Minibinder design against an Enterobacteriaceae tail fiber assembly protein

Target sequence: MPSWVDVPSPTKAQLSRLAGAEKERQRTKAEDVIVPLARAVKYGMATLDEKTRLEHWEKYSVLLSRVNPDDAPDIEWPVMPEFL

Starting binder: SKSEAEKIIEKFRKLLLKWYKEGKISLSEAQYILNLIEDMASGYEVDPDNPDVSFFNYIEDNLKYYLRYLQANLSPDEIEEFKKLVEELKKAQ

All structures and binding changes described here were computed, not observed in experiments.

Step 1. p.Tyr65Asp — predicted call: worse than the starting template. Binder Tyr65, in helix 3, had rested against target Pro10, and without it the complex could not be modelled reliably. A short, charged aspartate was probably a poor substitute for an aromatic ring against proline.

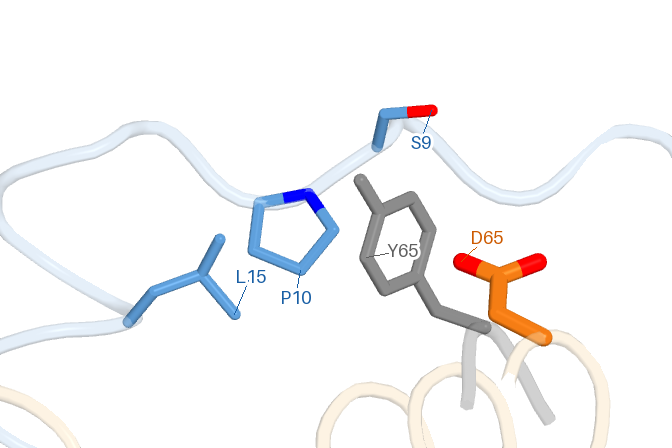
p.Tyr65Asp near target Ser9, Pro10 and Leu15, with the old side chain gray, the new one orange and target residues blue. These views use one predicted model apiece and draw its polar contacts as dashes; the text counts only contacts that most of the models share.

Step 2. Outcome of p.Asp39Met+p.Arg68Lys: a predicted stabilization of the complex, making this the template. In binder helix 2, Asp39 had formed a salt bridge with target Arg25 but sat near the like-charged Glu22. Methionine instead lay against target Leu18, Ala21 and Arg25. In helix 3, Lys68 only grazed target Ser9, to which arginine had hydrogen-bonded. Replacing repulsion with nonpolar contact may have helped, though neither mutation was tested alone.

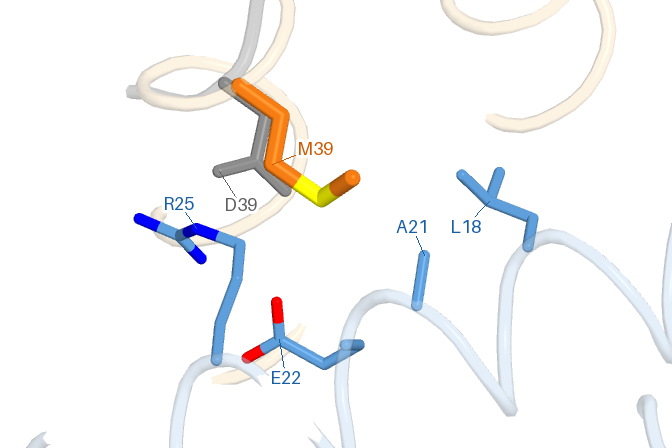
p.Asp39Met with target Leu18, Ala21, Glu22 and Arg25.

Step 3. Here p.Tyr58Phe lowered predicted binding. The ring in binder helix 3 still met target Gln14 and reached Leu18, but lost its hydrogen bond to Arg17. Binder Ser28 and Tyr32 also lost their hold on target Trp77, so the cost may have extended beyond the missing hydroxyl.

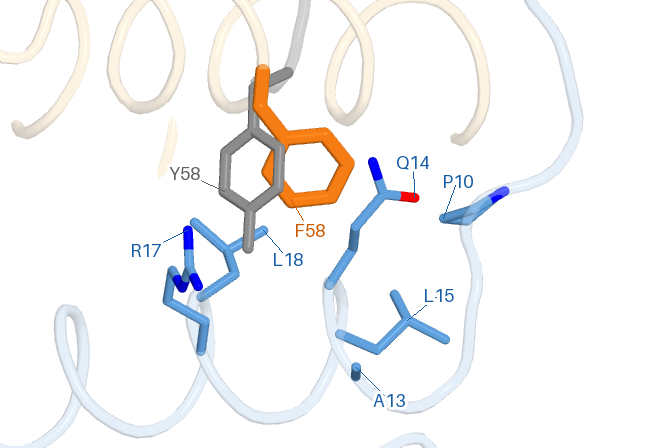
p.Tyr58Phe with target Gln14, Arg17 and Leu18.

Step 4. p.Lys83Ile — predicted call: much worse. Both side chains, in binder helix 4, leaned on target Trp4, and the binder even gained contacts with target Phe83 and Leu84. The contacts did not explain the drop.

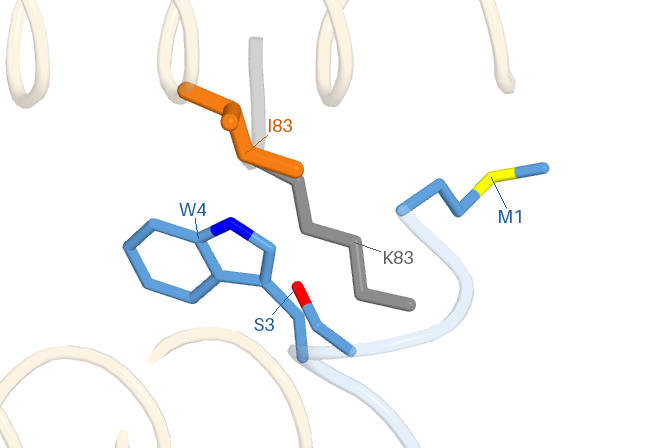
p.Lys83Ile with target Met1, Ser3 and Trp4.

Step 5. Outcome of p.Leu17Thr+p.Asn35Asp: strong predicted destabilization, with no reliable binding arrangement. Binder Leu17, in helix 1, had touched target Phe83, and Asn35, in helix 2, had hydrogen-bonded to target Glu22. Aspartate could repel that glutamate, while threonine offered the phenyl ring less nonpolar surface. Either could have contributed.

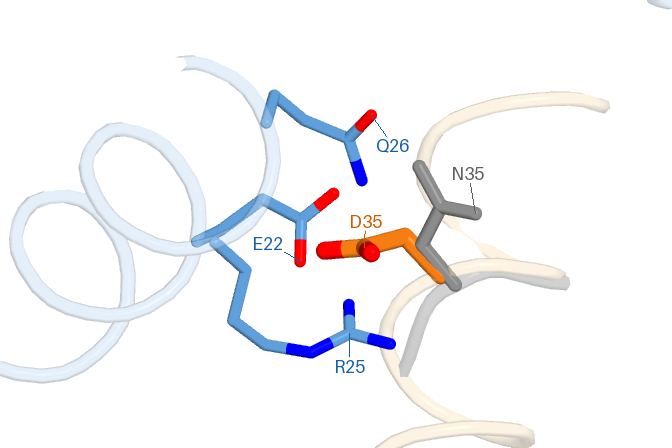
p.Asn35Asp, overlaid on the template's pose, with target Glu22, Arg25 and Gln26.

Step 6. Here p.Ser28Thr+p.Leu63Glu sharply lowered predicted binding and left the binder's placement uncertain. Binder Ser28, in helix 2, had hydrogen-bonded to the backbone of target Trp77, whereas Leu63, in helix 3, had only brushed target Trp4. Threonine's extra methyl might have disturbed the bond, or the new charge might have unsettled the binder's own core.

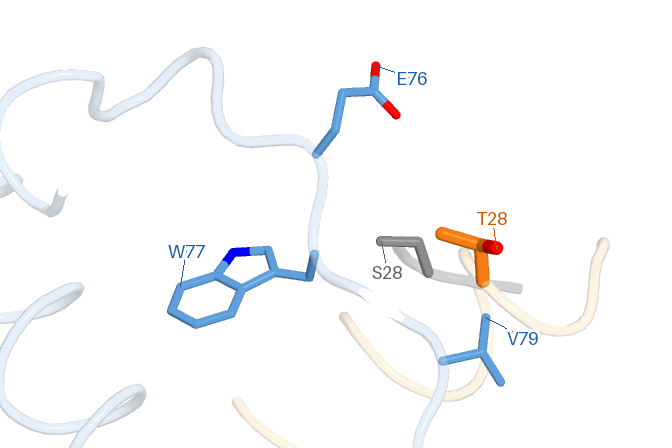
p.Ser28Thr with target Glu76, Trp77 and Val79.

Step 7. p.Gln31Asp+p.Ala72Ser — predicted call: much worse, with no dependable model of the complex. Binder Gln31, in helix 2, had hydrogen-bonded to the backbone of target Pro78 and Met80 and lain against Val79 and Phe83. Aspartate is shorter and cannot donate such bonds. It was the likelier cause, since binder Ala72 had no lasting target contact, but the pair was not separated.

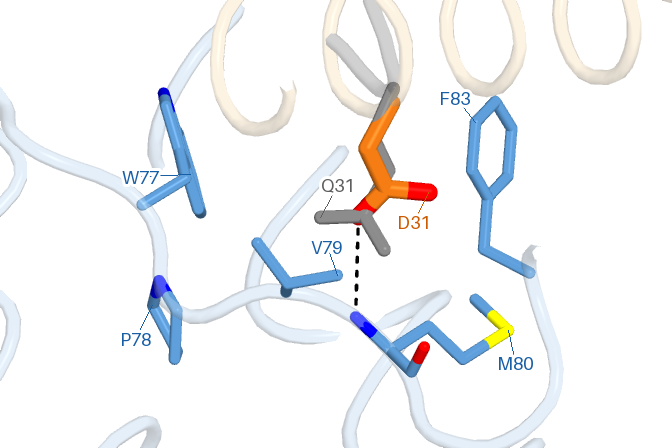
p.Gln31Asp with target Pro78, Val79, Met80 and Phe83.

Step 8. Outcome of p.Ile59Leu+p.Ala72Gly: a large predicted loss of complex stability. In binder helix 3, position 59 still touched target Leu18 and position 72 remained off the interface, but binder Ser28 lost its bond to target Trp77. The local contacts explained little; glycine may have loosened the helix.

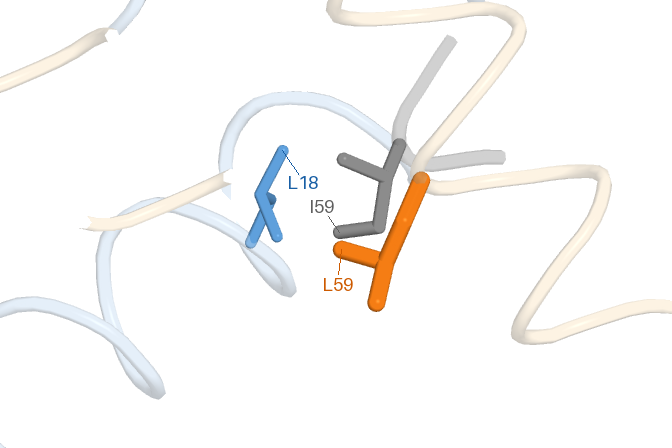
p.Ile59Leu with target Leu18.

Step 9. Here p.Tyr58Phe+p.Lys83Leu reduced predicted binding. Binder Phe58 again traded the bond to target Arg17 for contact with Leu18, and Leu83 stayed on target Trp4. Binder Arg13 and Ser28 lost their bonds to the target backbone. Because p.Tyr58Phe had already fared worse alone, the leucine's share was unclear.

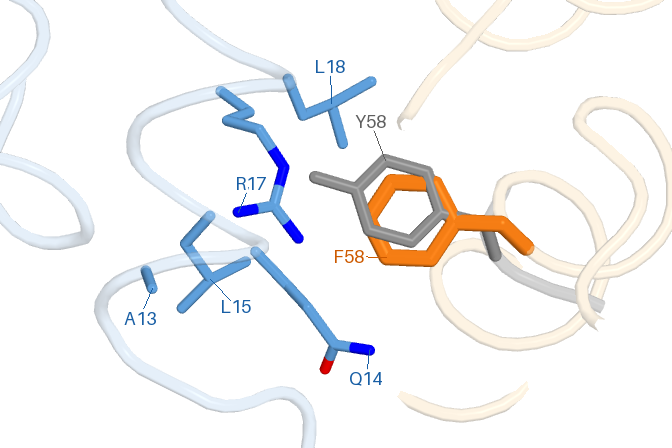
p.Tyr58Phe with target Gln14, Arg17 and Leu18.

Step 10. p.Leu27Ile+p.Asn62Leu — predicted call: worse. In binder helix 2, Ile27 kept leucine's contacts with target Val79, Phe83 and Leu84. In helix 3, Leu62 touched target Pro10 as well as Leu18. However, binder Ser28 and Tyr32 both let go of target Trp77, which may have outweighed the added packing.

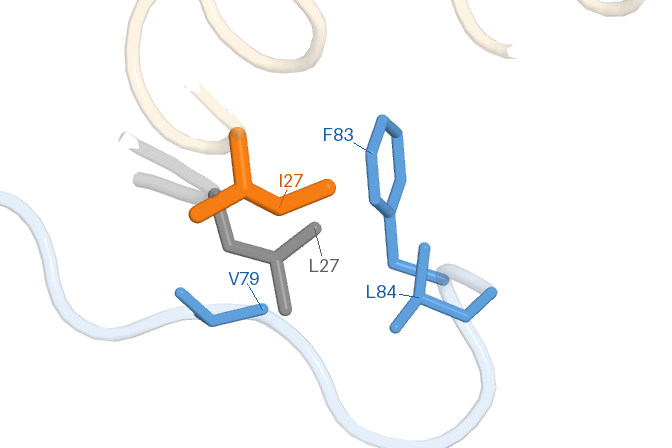
p.Leu27Ile with target Val79, Phe83 and Leu84.

Step 11. Outcome of p.Asn35Gly: a more stable predicted complex, carried forward as the template. The binder gave up a hydrogen bond to target Glu22, and glycine hardly reached Glu22 or Arg25. Yet binder Ser28 now nestled against target Glu76 and Trp77, and Tyr32 bonded to the backbone of target Ala19. Removing the side chain probably let helix 2 settle closer.

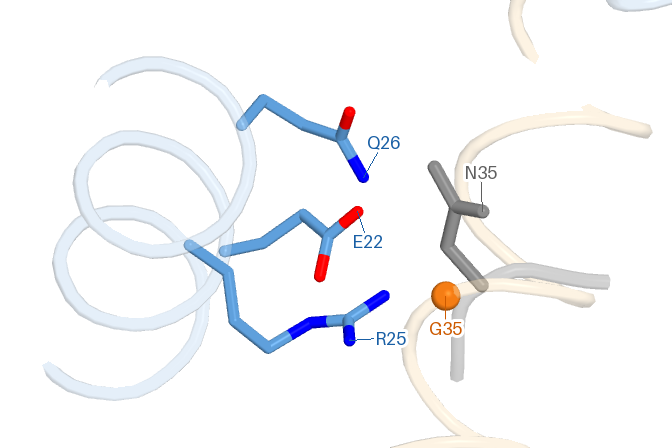
p.Asn35Gly with target Glu22, Arg25 and Gln26.

Step 12. Here p.Ser28Ile+p.Val46Glu weakened predicted binding. Binder Ile28 touched target Trp77 and Val79 but lacked serine's hydrogen bond. In a binder loop, Glu46 gained a salt bridge with target Arg17 and lost valine's contact with Leu18. Binder Tyr32 also lost its bond to target Ala19, suggesting that helix 2 sat less snugly.

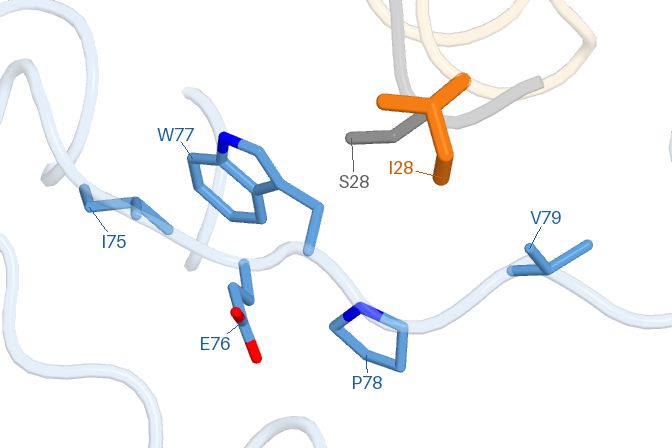
p.Ser28Ile with target Glu76, Trp77 and Val79.

Step 13. p.Leu34Thr — predicted call: no real difference, and the template was kept. Both residues, in binder helix 2, touched target Phe83. Threonine's methyl group apparently sufficed there.

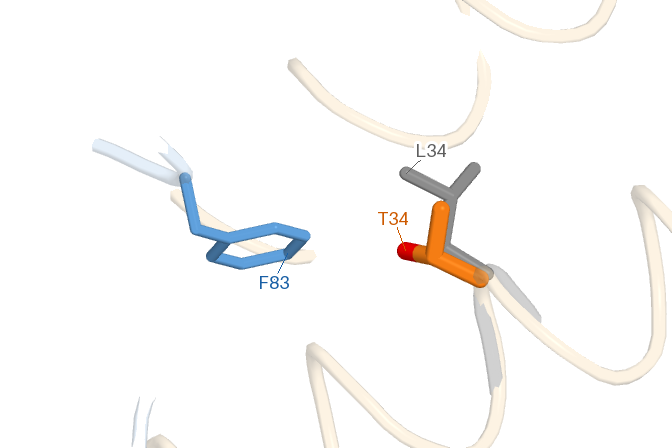
p.Leu34Thr with target Phe83.

Step 14. Outcome of p.Ser28Met+p.Leu36Phe: marked predicted destabilization. Binder Met28 stayed against target Glu76 and Trp77 without the hydrogen bond, and Phe36 remained on target Leu18. Binder Tyr32 parted from target Ala19, and Leu17 from target Phe83. Two bulkier side chains may have pushed helix 2 outward.

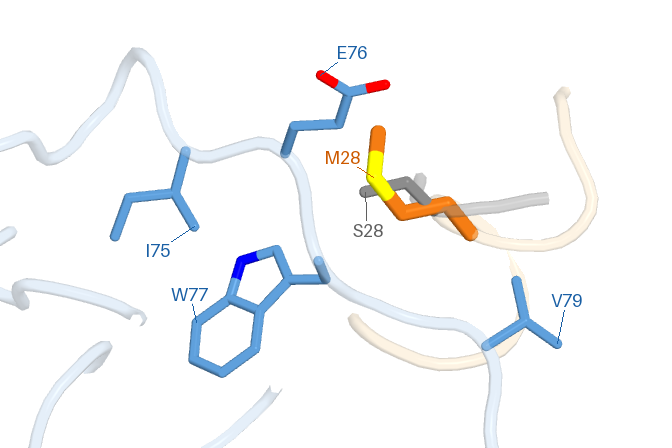
p.Ser28Met with target Glu76, Trp77 and Val79.

Step 15. Here p.Tyr58Leu+p.Asn62Phe raised predicted binding and became the template. Binder Leu58 kept contact with target Gln14 and Leu18, giving up the bond that tyrosine had by then formed with the Gln14 backbone. Binder Phe62 spanned target Pro10, Leu15 and Leu18, where asparagine had reached only Leu18. The ring plausibly covered this nonpolar patch better, perhaps with room made by the smaller leucine, but neither mutation was isolated.

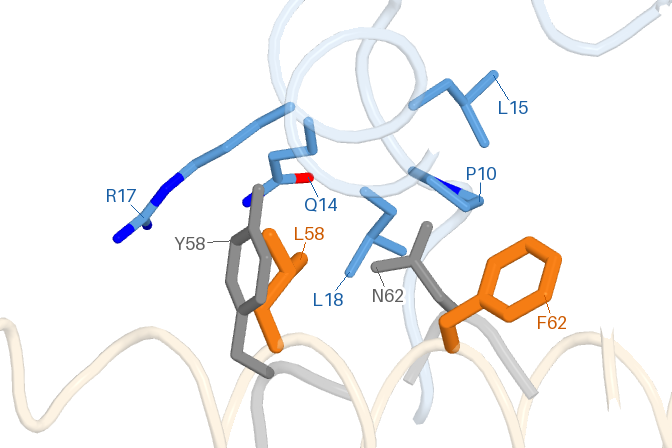
p.Tyr58Leu+p.Asn62Phe with target Pro10, Gln14, Leu15 and Leu18.

Step 16. p.Leu17Val+p.Leu27Ile — predicted call: about the same, so the template stayed. Binder Val17 kept target Phe83 and added Leu84, while Ile27 retained Val79, Phe83 and Leu84. Binder Ala30 gained contact with target Phe83, and Gln31 stopped lying against target Met80. This patch seemed to accept aliphatic side chains of different shapes.

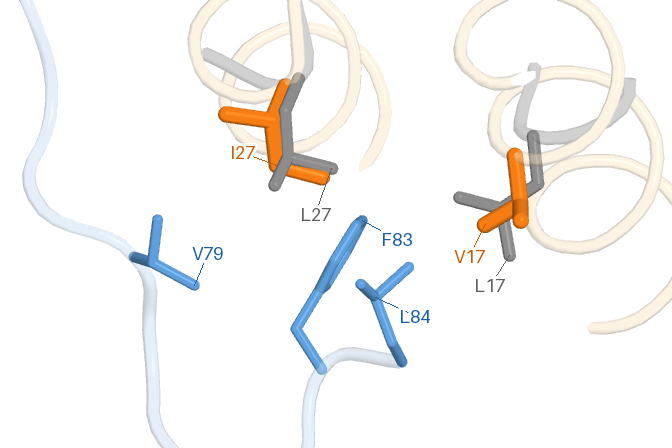
p.Leu17Val+p.Leu27Ile with target Val79, Phe83 and Leu84.

The best design came from step 15 and carried p.Asn35Gly+p.Asp39Met+p.Tyr58Leu+p.Asn62Phe+p.Arg68Lys. Its interface was modelled with confidence, and its predicted binding was far better than that of the starting binder.

Final binder: SKSEAEKIIEKFRKLLLKWYKEGKISLSEAQYILGLIEMMASGYEVDPDNPDVSFFNLIEDFLKYYLKYLQANLSPDEIEEFKKLVEELKKAQ

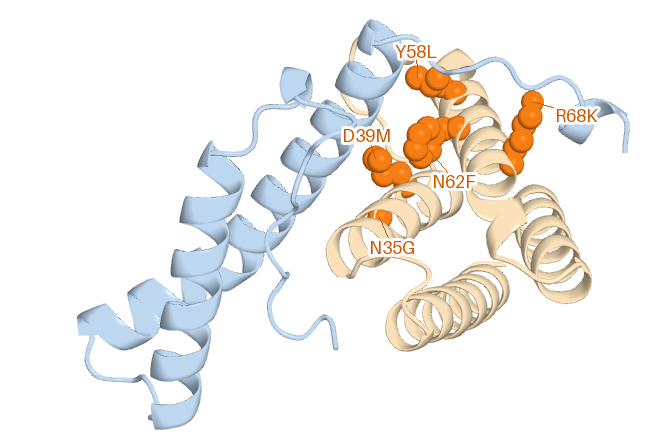
The final complex, with the target pale blue, the binder pale orange and side chains that differ from the start as orange spheres.

The predictions favored nonpolar cover for the target patch around Leu18, supplied by binder Leu36, Phe55, Leu58 and Phe62, with Met39 on target Ala21 and Arg25 and Tyr65 on target Pro10. Along the target's C-terminal stretch, they favored binder Ser28 and Gln31 as hydrogen-bond partners for the backbone, with Tyr32 against target Trp77. Aliphatic residues at binder positions 17 and 27 suited target Phe83 and Leu84, and position 34 tolerated threonine. Opposite target Glu22, glycine was preferred at binder position 35, and against target Trp4, binder Lys83 fared better than isoleucine.

The predictions disfavored aspartate at binder position 65 and phenylalanine at 58. Designs with aspartate at 31, 35 or 39, or anything larger than serine at 28, also did worse, although those comparisons all involved a second mutation. Added contacts did not ensure better predicted binding, especially when the binder lost its hydrogen bond to the backbone of target Trp77.